Mutational analysis of a minibinder against an Eisenbergiella tayi nucleotidyltransferase domain-containing protein

The target was a nucleotidyltransferase domain-containing protein from Eisenbergiella tayi.

Target sequence: MQELLLTDEIVDRIKVEAIDLVKDIMGVNLVQVILYGSCARGDFTDDSDIDIALLINCDRMEAKKYEDGLASAATELAMKYFAIVNFVSPL

Starting binder sequence: MSDEEVRRYIEERRRRRRRRRLLQLLKDFIEGFVGLIVLARTGETSSPYFETLDVDPGGEPISPEVFLQIIFAIFEQILEELRALQ

Structure prediction before any mutation:
Amino acid sequence: MQELLLTDEIVDRIKVEAIDLVKDIMGVNLVQVILYGSCARGDFTDDSDIDIALLINCDRMEAKKYEDGLASAATELAMKYFAIVNFVSPL
Amino acid sequence: MSDEEVRRYIEERRRRRRRRRLLQLLKDFIEGFVGLIVLARTGETSSPYFETLDVDPGGEPISPEVFLQIIFAIFEQILEELRALQ
Repeated sequence: MQELLLTDEIVDRIKVEAIDLVKDIMGVNLVQVILYGSCARGDFTDDSDIDIALLINCDRMEAKKYEDGLASAATELAMKYFAIVNFVSPL
Repeated sequence: MSDEEVRRYIEERRRRRRRRRLLQLLKDFIEGFVGLIVLARTGETSSPYFETLDVDPGGEPISPEVFLQIIFAIFEQILEELRALQ
């Protein structure tokens, strides 16, 4: 198993791939993607989570339909980069 | 590695890092409030602690409402991590 090391390069790759994955899942209901947490601050460590907020143009009932797709996207990124990616949809 | 092995590794990693994650989330929460206060005092619509990743050309600045929504989401994550420690 390859040891997990977050670097600026890996974070940048995850950002690009996460955008593509969530756009494919949510389409027109995706309004804004916001990176927050240590990766956005620039003080992440090699085992930090990558925190992504998804602003959506639909109600919570409709948003629940995307949960499986978002979990699959997080798993795909974890399998490729050995990184914990958290997708959240604020109120 | 198989998908099952990766999932177990990630779950174990989540458990092992929980205390560090709590400290990180507390920092996120405090700095989110500092950013919100700065926004309220200055009208600046950006924060060095929140980065908009472009979905559409001409993406909107982060509004005070979005700031607060993210801070609340951080608080909910803190509560979730605390429950997992019990």

Every effect reported here was computed from a predicted structure of the complex, and nothing was measured.

R17K+D28E+L53Y, made with the starting design as the template, was predicted to be deleterious. L53, in the binder's strand, had rested against target K15, I19, V33 and L35 and shared a backbone hydrogen bond with V33. Tyrosine lost that bond and most of the packing. Both conservative mutations in the first helix kept their salt bridges, making disturbed strand pairing a plausible cause.

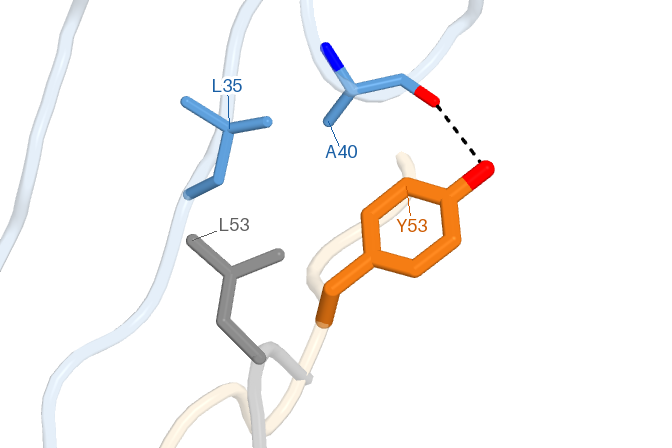
L53Y near target L35 and A40, with the old binder laid onto the new pose (old side chain gray, new orange, target residues blue). Throughout, dashed lines are the polar contacts of just the one model drawn; the text counts only contacts that most of the models share.

For Q24K+K27D+E51R, the predicted effect was negative. The binder lost the salt bridges from K27 to target D43 and from E51 to target K15, as well as that from its unmutated E31 to target R41. R51 kept the backbone bond to target L35, while K24 made little contact. The charge reversals may have upset the electrostatic match.

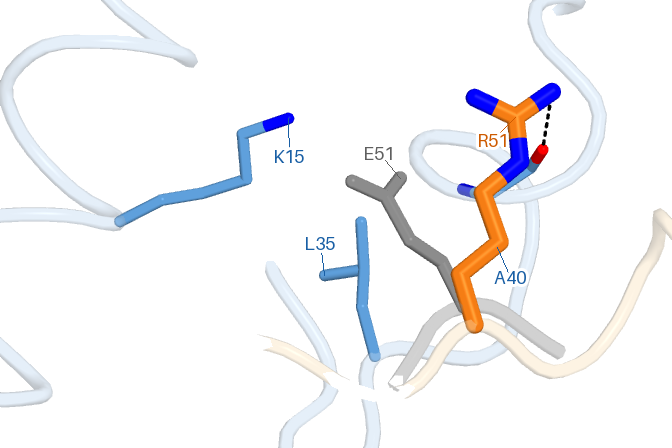
E51R with target K15, L35 and A40.

R14L+D54F+I70E was predicted to be strongly deleterious. I70, in the binder's second helix, had lain against target I34, Y36 and A53. Glutamate shifted toward target L55 and P90, nonpolar surroundings where a charge is probably costly. Binder L14 could not reproduce the arginine's hydrogen bond to target N86. Any benefit from the new packing of F54 and its backbone bond to target V33 was outweighed.

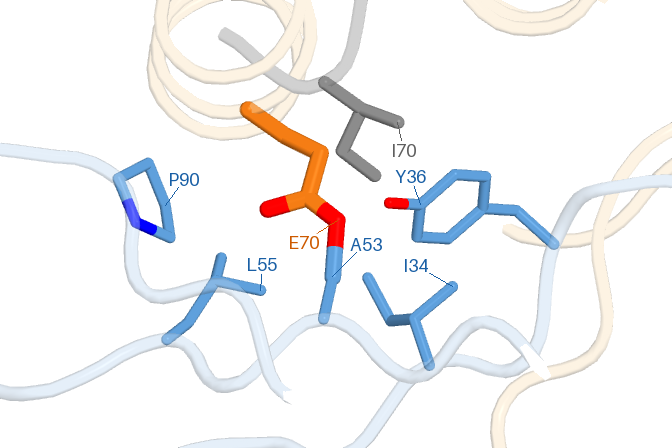
I70E with target I34, Y36, A53, L55 and P90.

E51K+V55I+E60L was predicted to be neutral. Binder K51 gave up the salt bridge to target K15 but retained the backbone bond to L35 and reached A40. In the following loop, I55 lost steady contact, and L60 preserved a backbone bond to target Q32. The K15 salt bridge therefore appeared dispensable in this combination.

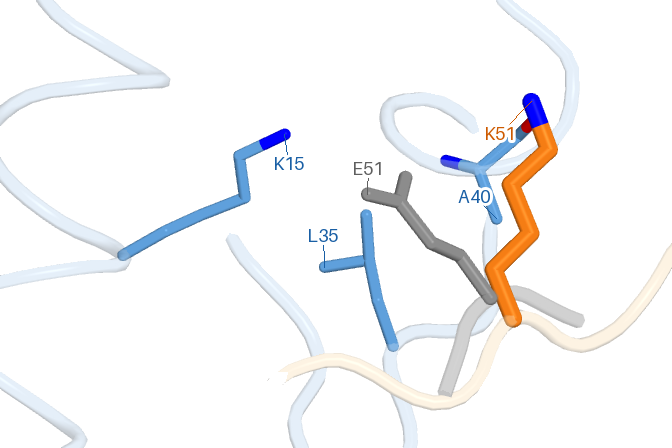
E51K with target K15, L35 and A40.

Y9F+E31M+Q77L left predicted binding essentially unchanged. The binder's packing from position 9 against target M1 and F82 faded, and its salt bridge from E31 to target R41 and hydrogen bond from Q77 to target Y36 disappeared. These contacts may have contributed little, or were offset by new ones with target G37 and P90.

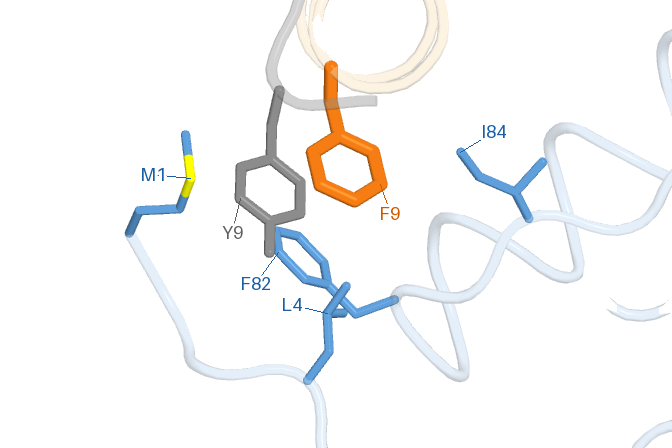
Y9F with target M1, L4, F82 and I84.

The predicted effect of K27E+T52V+I74V was negative. Binder K27 had paired with target D43 while lying near the like-charged R41. Glutamate reversed this arrangement, pairing with R41 beside the like-charged D43. Since the two valines changed their contacts little, the site may prefer lysine, although the mutation was not tested alone.

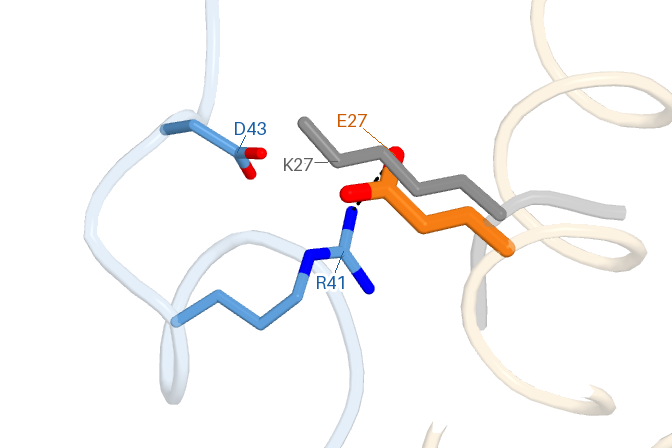
K27E with target R41 and D43.

D3E+L53S+I70L had a neutral predicted effect. Binder S53 shed the leucine's hydrophobic contacts yet kept the backbone bond to target V33, suggesting that strand pairing mattered more here than side-chain packing. L70 maintained a nonpolar contact with target I34 and reached P90, while binder E3 added contact with target T75.

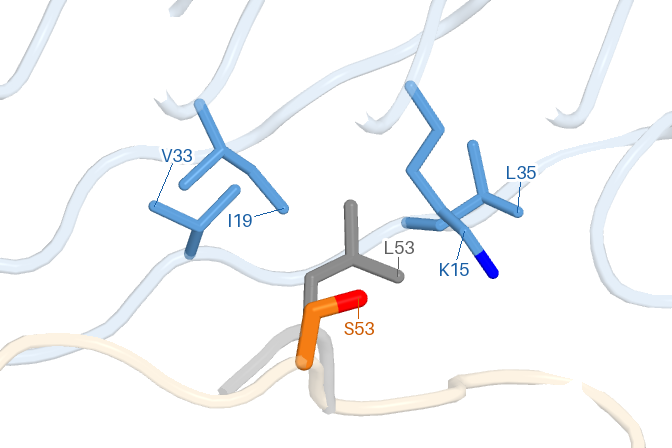
L53S with target K15, I19, V33 and L35.

A strongly negative effect was predicted for R14S+R21Y+Q24Y. The binder could not be placed reliably, so the new contacts were unknown. In the template, R14 had hydrogen-bonded to target N86, and R21 had formed salt bridges with target D49 and D51. Removing both arginines may have released the first helix from this polar, acidic surface.

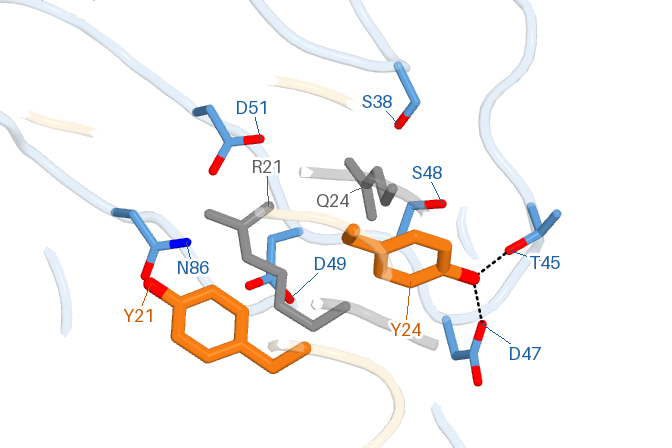
Q24Y and R21Y with target S38, T45, D47, S48, D49, D51 and N86.

Q24F+D28E+I74S was predicted to be highly deleterious. Binder S74 largely lost the isoleucine's contact with target Y36. F24 settled against target S38 and E28 still paired with target R41, but the salt bridges from binder K27 and E31 were gone. Either the reduced hydrophobic cover or the rearranged charged patch could have been responsible.

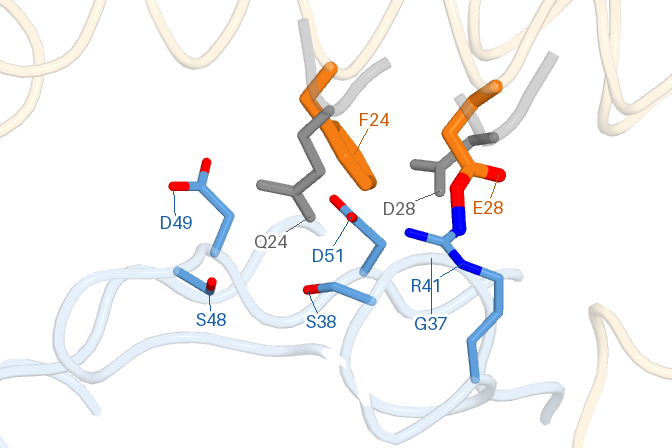
D28E and Q24F with target G37, S38, R41, S48, D49 and D51.

With Q24K+K27Y+L53F, the predicted effect was negative. Binder F53 preserved the leucine's contacts and also reached target I52, and K24 gained a hydrogen bond to target S48. However, Y27 could not form a salt bridge with target D43, and binder E31 lost its bridge to target R41. This again suggested a preference for lysine at position 27.

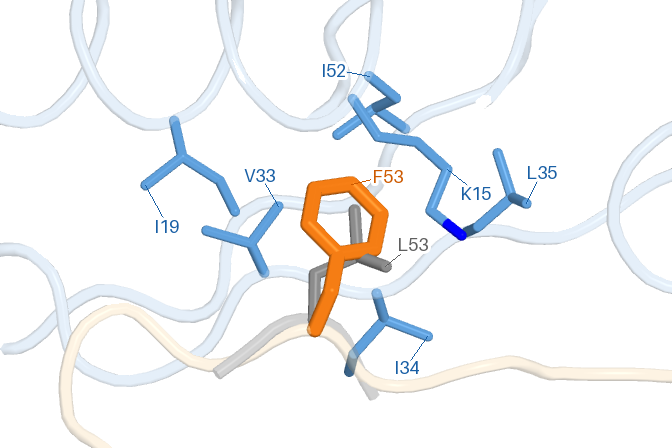
L53F with target K15, I19, V33, I34, L35 and I52.

M1V+D28Y+V66Y was predicted to be severely deleterious. No reliable binding mode emerged. In the template, D28 had sat against target G37 and paired with R41, V66 had touched target L55, and the N-terminal methionine had met target M1 and F82. The tyrosines may have been too bulky for their sites, but no trustworthy structure was available to check this.

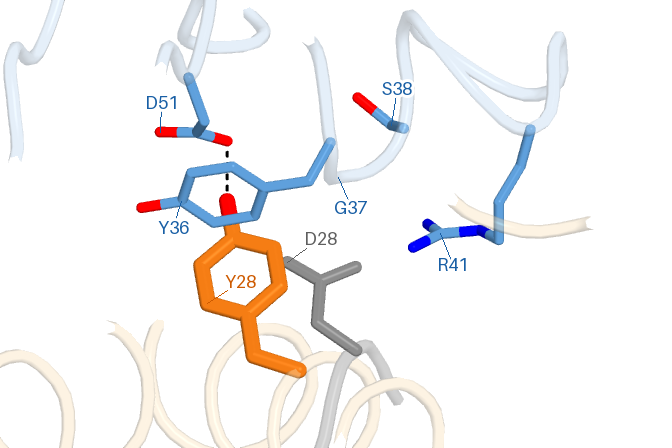
D28Y with target Y36, G37, S38, R41 and D51.

For Q24E+D54V+V55A, the predicted effect was positive, and this variant became the template. Whereas binder D54 had only grazed target I19, valine nestled against target I19, K23 and V33 and added a backbone hydrogen bond to V33. Valine is nonpolar and favors strand geometry, so it may have extended the pairing between the chains. Binder E24 also gained a hydrogen bond to target S48, while A55 relinquished most of the packing at its position. The individual contributions were not separated.

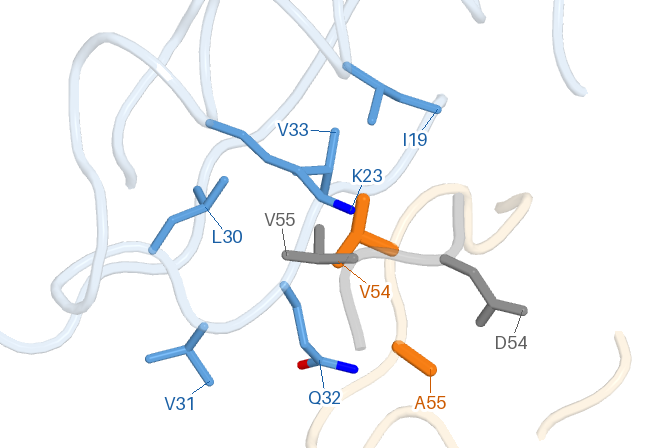
D54V and V55A with target I19, K23, L30, V31, Q32 and V33.

On this template, R18A+P48E+E51D was predicted to be deleterious. Contacts at the mutated sites did not explain the result: binder positions 18 and 48 had little or no contact before or after, and D51 kept the glutamate's interactions with target K15 and L35. Elsewhere, binder R17 lost its bonds to target D47 and I10 lost contact with target I84, so the effect may have been indirect.

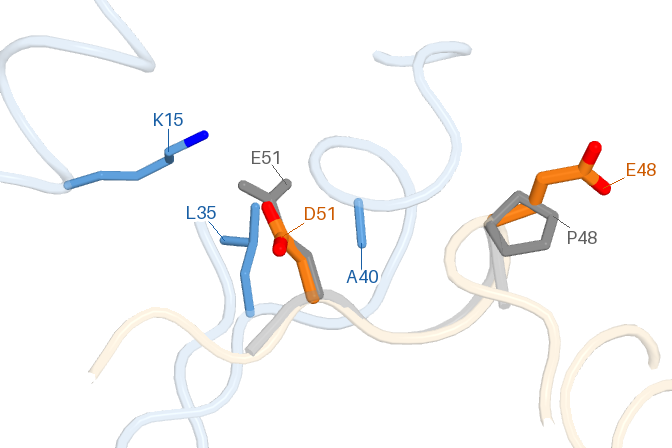
E51D and P48E with target K15, L35 and A40.

K27D+L53D+I70L had a negative predicted effect. Neither aspartate held a lasting contact, which removed the salt bridge to target D43, and binder positions 53 and 54 both lost their backbone bonds to target V33. L70 touched target I34 and P90, as it had in an earlier neutral variant, leaving the aspartates as the likelier cause.

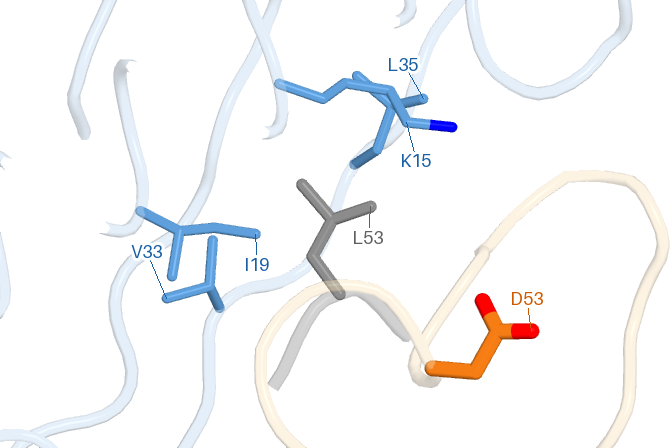
L53D with target K15, I19, V33 and L35.

Y9W+F50M+E76D was predicted to be beneficial and was adopted as the template. Binder W9 lacked the tyrosine's hydrogen bond to target E3 but extended its packing from target M1 and F82 to I84. M50 kept contact with target I34 but not Y36, and D76, like the glutamate before it, made no persistent contact. The larger ring may have covered the hydrophobic patch more fully, though its effect was not isolated.

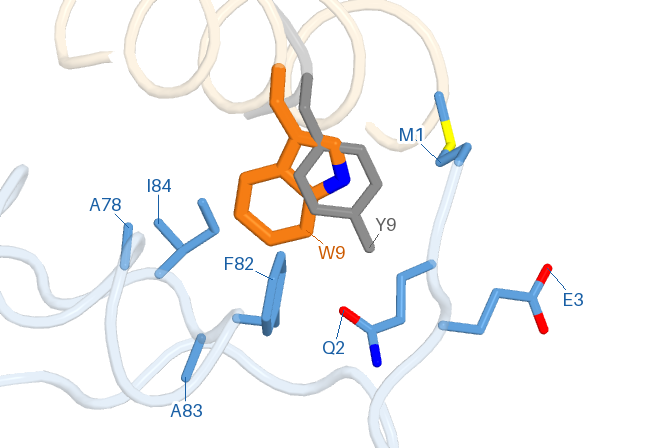
Y9W with target M1, Q2, E3, A78, F82, A83 and I84.

The predicted effect of R7I+A55S+I70S was strongly negative. Binder S70 lost the isoleucine's packing against target I34, Y36 and A53 and only brushed P90. Binder positions 7 and 55 had been marginal contacts already. Together with the glutamate and leucine variants, this suggested that position 70 needed a sizeable nonpolar side chain.

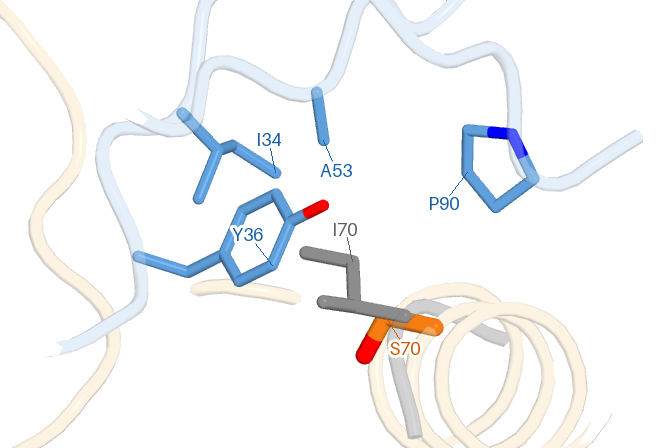
I70S with target I34, Y36, A53 and P90.

The best design overall carried Y9W+Q24E+F50M+D54V+V55A+E76D. It was predicted to bind better than the starting design, and its interface was modelled with confidence.

Final binder sequence: MSDEEVRRWIEERRRRRRRRRLLELLKDFIEGFVGLIVLARTGETSSPYMETLVADPGGEPISPEVFLQIIFAIFDQILEELRALQ

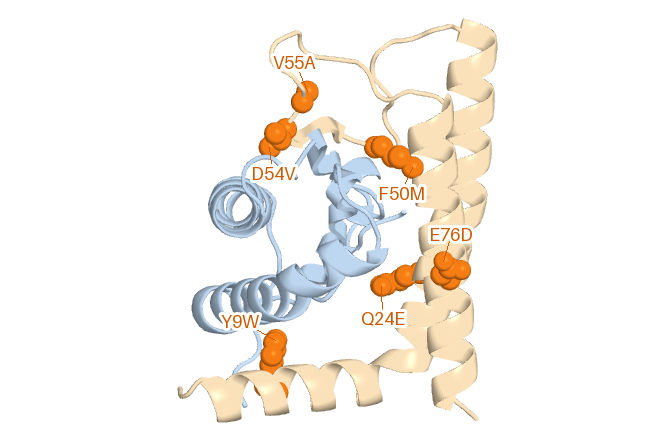
The whole final complex, with the target pale blue, the binder pale orange and side chains that differ from the start as orange spheres.

Taken together, the predictions favored a binder strand paired with target V33 and L35 through the backbone of positions 51, 53 and 54, with valine at 54 and some latitude in the other two side chains. They also favored aliphatic residues at binder positions 70 and 74 over the target surface formed by I34, Y36 and A53, and the best design placed tryptophan at 9 against target M1, F82 and I84. Along the first helix, the preferred binder residues were R14 toward target N86, R21 toward target D49 and D51, K27 toward target D43, and the short acidic D28 beside target G37 and R41.

The predictions disfavored variants with polar residues at binder positions 70 or 74, replacements for K27 or the arginines at 14 and 21, larger side chains at 28, or residues at 53 that broke the strand pairing. Because all mutations were made in combination, these preferences remained inferences.